User: My target is the UPF0223 protein GCM10007971_20360 from Bacilli, or possibly one domain of it, and my binder is a nanobody.

Target: MSYSYPIDETWSQQEIVDVVNFFNLIEQAYENQVRRDDIIALYRRFKEIVPSKSEEKQLFATFTKASGYAPYPVVKQARNPEVKNIRM

Starting nanobody: EVQLVESGGGVVQPGGSLRLSCAASGFTFSDYLMYWYRQAAGIERELIASITPDGDPNTVDSVKGRFTISRDNSENTMYLQMNSLRAEDTGLYYCATMVITGLKVYNVWGQGTLVTVSS

Co-folded model of the target and the binder:
């Protein structure tokens, strides 16, 4: 991995770790596969940290620019209860 | 200093079992996703399993039903229970994570523990 995660310096250390864990699952969805339930759980935590949709869009865009992976299609797939695993 | 140290590898017959351990130090283990990778001769390192901070496991299809990842956050240790071992499972097994210090992200790997399944 050769890119920086979009980190807000105002977050606590725990919040930074939780956000990076979420983005790690996004990476795994594209590179391998992930469980739907894990995406849902970590996205829920992400939204607790980043409740603003505007800020979420900015962070997702920054992550996509750095990594090439788009988080929203993964989150969208995870909302489908008939999906058990997500492989992009 | 952040360290991951694997143990529990060895020589086993096909159909046998091994339990690998990954001892973590130098970071708040309970906060991080943890991973097991393996590398057979001539093959790129491959993801085997991952586990969330809360202990929710995920294993790749090739080992599903045979390998179980778990963690004990009170002991700063992750485990890989390997059952019904096959010759193709032979390789060097690594635990891995990404640790965050301040605003910097570091990839951390152990040195690996060798698993040999005699054919």
């Amino acid at each position: 991995m050769s890119y920086s995660y979009p980190i807000d310096e105002t977050w606590s250390q725990q919040e930074i770790v939780d956000v990076v864990n979420f983005f790690n699952l996004i990476e795994q969805a594209y590179e391998n596969q992930v469980r739907r339930d894990d995406i849902i759980a970590l996205y829920r935590r992400f939204k607790e940290i980043v409740p603003s949709k505007s800020e979420e869009k900015q962070l997702f865009a920054t992550f996509t620019k750095a990594s090439g992976y788009a988080p929203y299609p993964v989150v969208k797939q995870a909302r489908n209860p008939e999906v058990k695993n997500i492989r992009m | 200093e952040v360290q991951l140290v694997e143990s529990g590898g060895g020589v086993v017959q096909p159909g046998g079992s091994l339990r690998l351990s990954c001892a973590a130090s130098g970071f708040t283990f309970s906060d991080y996703l943890m991973y097991w990778y393996r590398q057979a001769a001539g093959i790129e390192r491959e993801l085997i399993a991952s586990i969330t901070p809360d202990g929710d496991p995920n294993t790749v299809d090739s080992v599903k039903g045979r390998f179980t990842i778990s963690r004990d956050n009170s002991e700063n240790t992750m485990y890989l229970q390997m059952n019904s071992l096959r010759a193709e499972d032979t390789g060097l097994y690594y635990c891995a994570t990404m640790v965050i210090t301040g605003l910097k992200v570091y990839n951390v790997w152990g040195q690996g523990t060798l698993v040999t399944v005699s054919s």

Where is the site?

Expert: It covers helical target residues from Q13 to E31 and D38 to L42, plus loop residues such as M1, Y5 and N32 to R35. Numbering is sequential along each chain, with no antibody scheme. All structures and binding effects here are computed rather than measured.

User: Binder N107 in CDR3 only grazes target M1. Could you help me understand the effect of N107->Y on recognition?

Expert: Predicted recognition suffers, so N107 stays. The tyrosine cannot be placed reliably, which leaves the cause unclear.

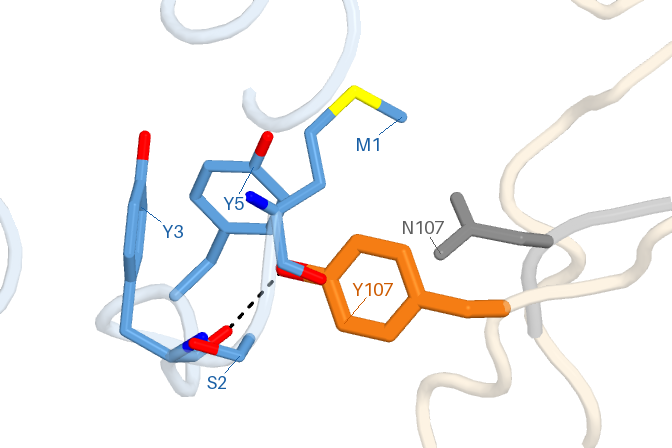
N107->Y beside target M1, S2, Y3 and Y5, with the old side chain gray, the new one orange and target residues blue. These views use one predicted model apiece and draw its polar contacts as dashes; the text counts only contacts that most of the models share.

User: Binder I100 in CDR3 rests against target I16, V17 and V20. Explain what I100->V does to binding.

Expert: It greatly enhances predicted binding and is carried forward. Valine touches the same residues, and binder V105 gains contact with target V20. Losing a methyl group may let the loop settle better on this hydrophobic patch.

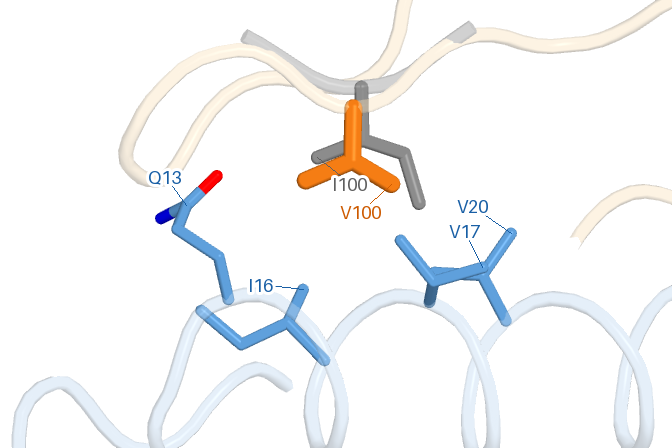
I100->V beside target Q13, I16, V17 and V20.

User: Binder T52 in CDR2 touches target D38. How would T52->I change the interaction?

Expert: It is predicted to strengthen it, so I52 joins V100. Isoleucine keeps the contact and reaches target L42, a plausible partner for a longer nonpolar side chain. Binder L33 shifts its packing from target N21 to N24, and binder N58 meets target R35, though binder S50 loses a hydrogen bond to target Q28.

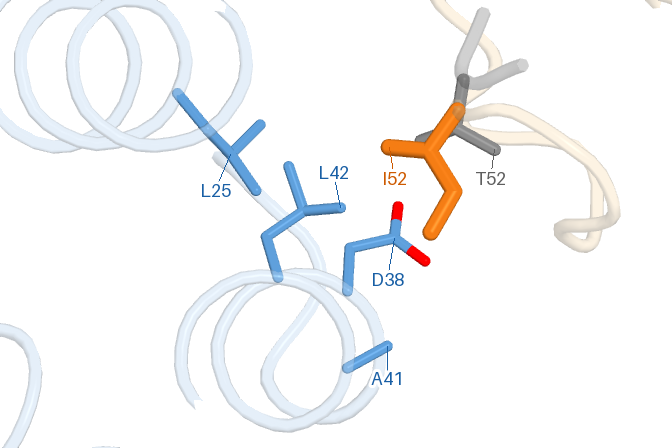
T52->I beside target L25, D38, A41 and L42.

User: Binder D56 in CDR2 forms a salt bridge with target R35. Does the D56->E design bind less well than the best design so far?

Expert: No, about as well in the predictions, and D56 stays. Glutamate lies against target R35 without the salt bridge, suggesting that the bridge is dispensable.

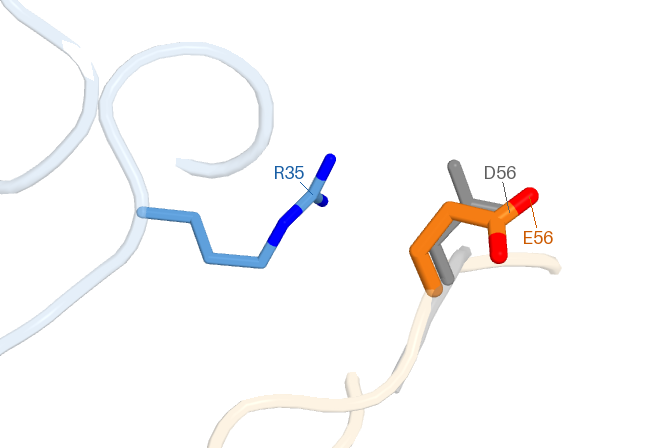
D56->E beside target R35.

User: Can D56->H, replacing that same salt-bridging aspartate, out-bind the best design so far?

Expert: No, it is predicted to fall far short. Histidine hydrogen-bonds to target R35 and D38, but the wider interface shifts. Despite some gains elsewhere, binder L33, L47 and N58 lose their packing against target L25, N32 and R35, respectively. Accommodating the ring may cost more than the new bonds return.

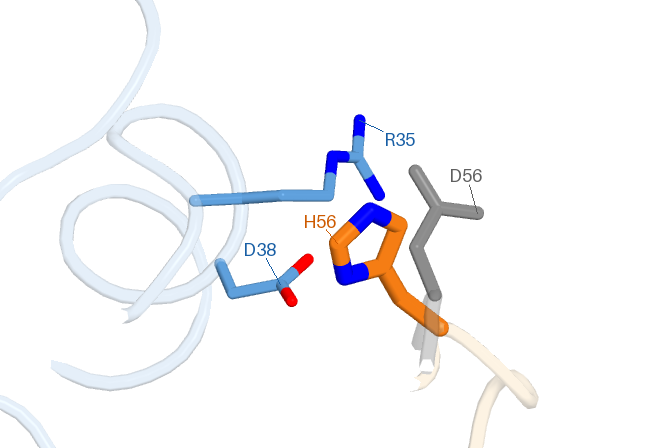
D56->H beside target R35 and D38, with the old binder laid onto the new pose.

User: Binder D31 in CDR1 makes a backbone hydrogen bond to target N21. I wonder how D31->Q affects recognition.

Expert: Predicted recognition looks essentially the same, so D31 stays. Glutamine keeps the backbone bond and adds a hydrogen bond to target Q14, which may merely replace bonds to water.

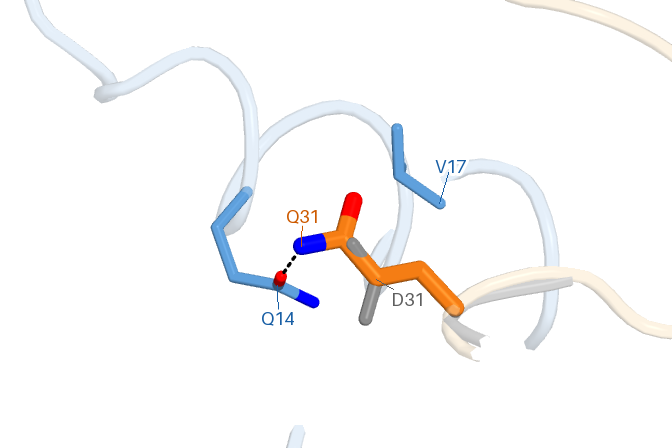
D31->Q beside target Q14 and V17.

User: Binder Y35 in CDR1 hydrogen-bonds to target N24 and leans on both N24 and Q28. Explain what Y35->F does to binding.

Expert: It leaves computed binding about unchanged and is not kept. Phenylalanine preserves the packing without the hydrogen bond, so the tyrosine hydroxyl seems to contribute little.

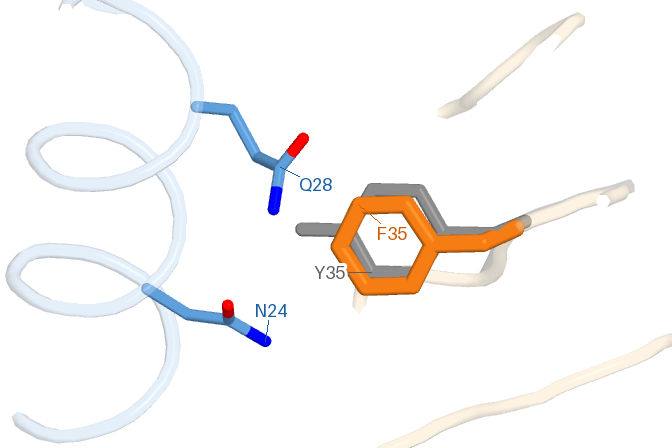
Y35->F beside target N24 and Q28.

User: Binder G102 in CDR3 makes a backbone hydrogen bond to target Q13. How would G102->T change the interaction?

Expert: It is expected to weaken it, so glycine stays. Threonine makes no lasting contact with the target, and its branched side chain may disfavor the loop shape that glycine allows.

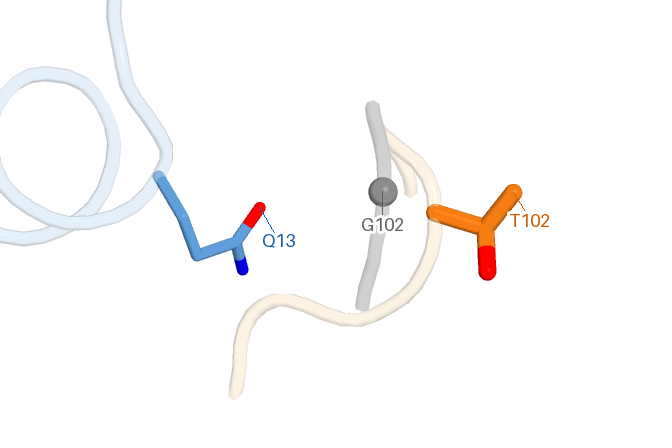
G102->T beside target Q13.

User: Binder L33 in CDR1 touches target N24 and L25, with a backbone hydrogen bond to target N21. Does the L33->F design bind less well than the best design so far?

Expert: Yes, far less well by prediction. Phenylalanine contacts target N21, N24, L25 and L42, but the backbone bond disappears and binder Y35 loses its hold on target N24 and Q28. The ring probably crowds this part of the interface.

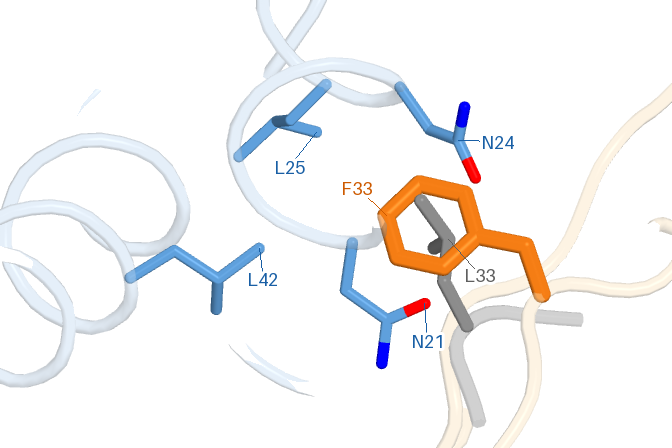
L33->F beside target N21, N24, L25 and L42.

User: Binder I52 sits against target D38 and L42. Can I52->V out-bind the best design so far?

Expert: No, its predicted binding falls short, and I52 stays. Like the original threonine, valine touches target D38 but misses L42. This suggests that isoleucine's reach matters, beyond simply being nonpolar.

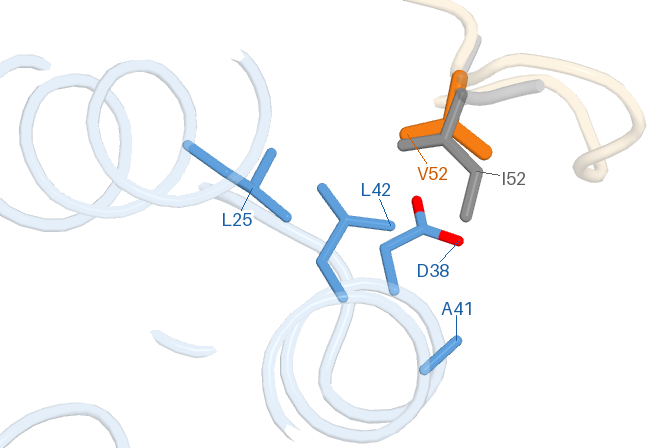
I52->V beside target L25, D38, A41 and L42.

User: Binder Y35 still lies against target N24 and Q28, hydrogen-bonding to the former. Could you help me understand how Y35->T affects recognition?

Expert: Predicted recognition improves, and T35 joins V100 and I52. Threonine hydrogen-bonds to target Q28. In the framework, binder Y37 gains a hydrogen bond to target E31, while binder L47 gains packing against target Q28 and a backbone hydrogen bond to target N32. The smaller side chain may let the framework approach more closely.

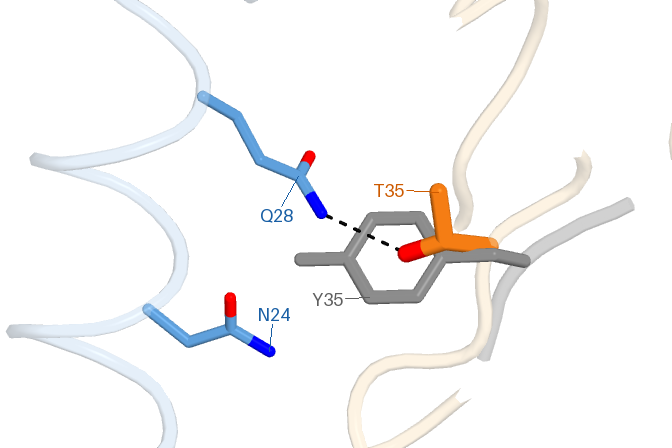
Y35->T beside target N24 and Q28.

User: Binder D31 retains its backbone bond to target N21. Explain what D31->H does to binding.

Expert: Modelled binding is essentially unchanged, so D31 remains. Histidine keeps that bond and adds one to target Q14, while binder V105 picks up target Y5. As with glutamine, the extra polar contact seems to be worth little.

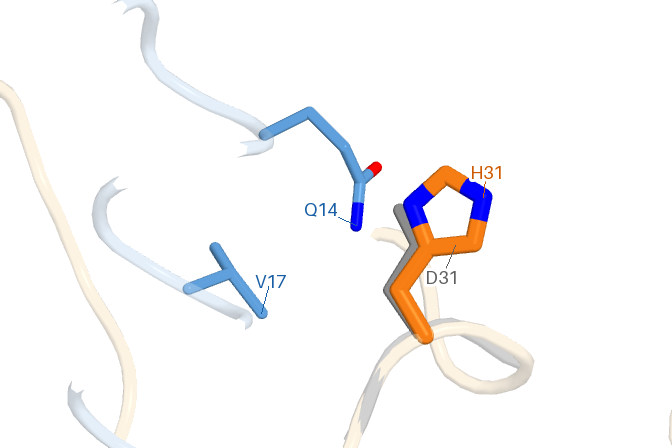
D31->H beside target Q14 and V17.

User: Given binder G102's backbone bond to target Q13, how would G102->N change the interaction?

Expert: It likely wouldn't, according to the predictions, and G102 stays. Asparagine has no stable target contact, while binder V105 gains one with target Y5. Threonine also loses the backbone bond, so its penalty may come from branching near the backbone, although the two designs also differ at binder position 35.

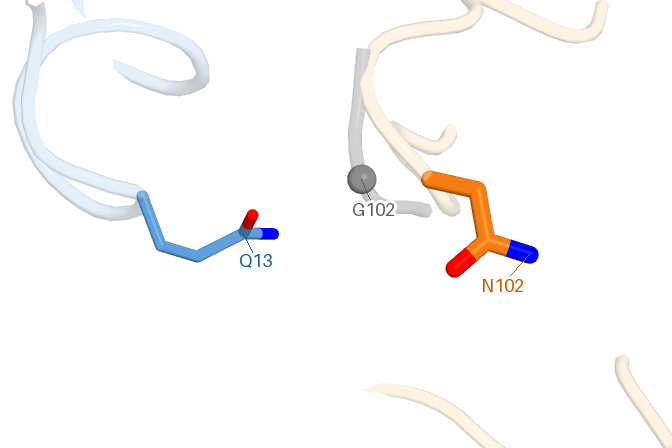
G102->N beside target Q13.

User: Binder D56 still pairs with target R35. Does the D56->K design bind less well than the best design so far?

Expert: No, it is predicted to bind about as well, and D56 stays. Lysine lies against target R35 despite their like charges. Charge therefore seems secondary here, and flexible chains may fit where histidine's ring does not.

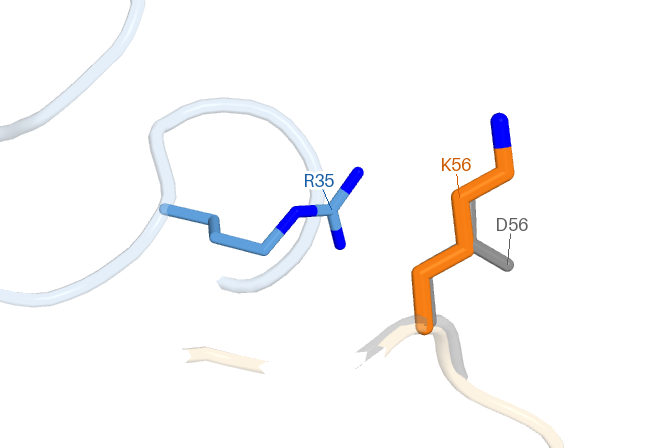
D56->K beside target R35.

User: Binder V100 covers target I16, V17 and V20. Can V100->Y out-bind the best design so far?

Expert: No, it ties in the predictions, so valine stays. Tyrosine contacts target I7, Q13 and I16. Binder M98 and V105 gain contacts with target Y3 and Y5, while binder G102 and L103 lose theirs with target Q13 and E9. Gains and losses may cancel, and size alone cannot explain why isoleucine fares worse.

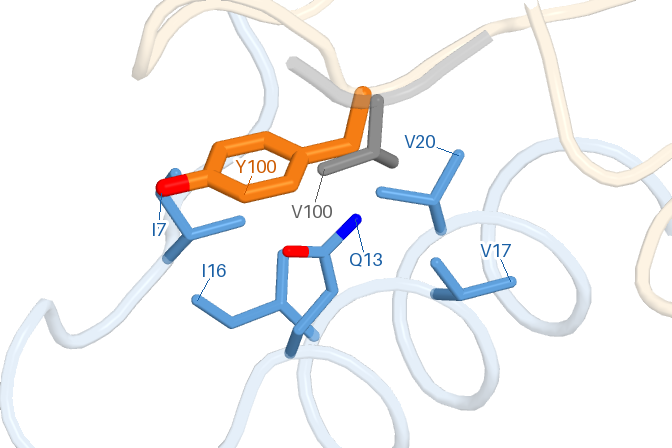
V100->Y beside target I7, Q13, I16, V17 and V20.

User: I wonder how D31->S, at the binder residue whose backbone bonds to target N21, affects recognition.

Expert: Computed recognition looks much the same, and the mutation is not kept. Serine preserves the backbone bond and adds a hydrogen bond to target Q14, again with no apparent benefit.

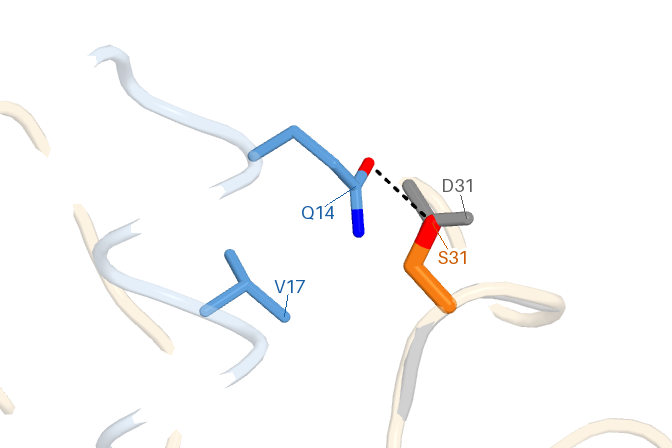
D31->S beside target Q14 and V17.

User: Which design is best overall?

Expert: The Y35->T/T52->I/I100->V design, which is predicted to bind far better than the start and has a confidently modelled interface.

Its sequence: EVQLVESGGGVVQPGGSLRLSCAASGFTFSDYLMTWYRQAAGIERELIASIIPDGDPNTVDSVKGRFTISRDNSENTMYLQMNSLRAEDTGLYYCATMVVTGLKVYNVWGQGTLVTVSS

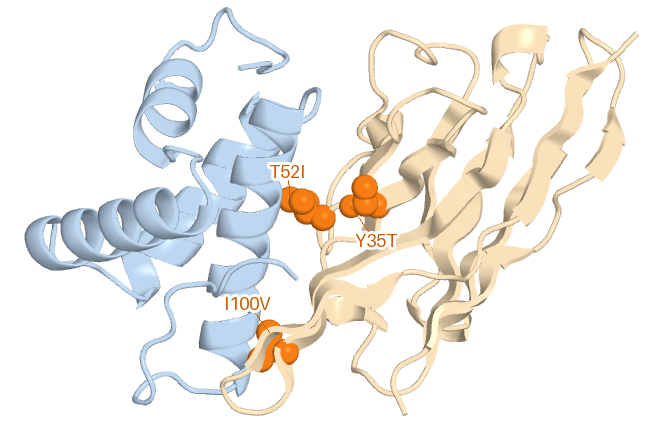
The whole final complex, with the target pale blue, the binder pale orange and the side chains of Y35->T/T52->I/I100->V as orange spheres.

User: What does this target want from a binder?

Expert: The predictions favor well-fitted nonpolar side chains: valine at binder position 100 against target I16, V17 and V20, isoleucine at binder position 52 to reach target L42, and leucine at binder position 33 against target L25. Tyrosine also serves at position 100. At binder position 35 they favor a small, polar threonine that bonds to target Q28, with the framework engaging target E31 and N32.

Binder position 31 tolerates several polar side chains, all keeping its backbone bond, and position 56 accepts either charge. On the binder, the predictions argue most strongly against F33, H56 and I100, and also against T102, Y107 and the shorter valine or threonine at position 52.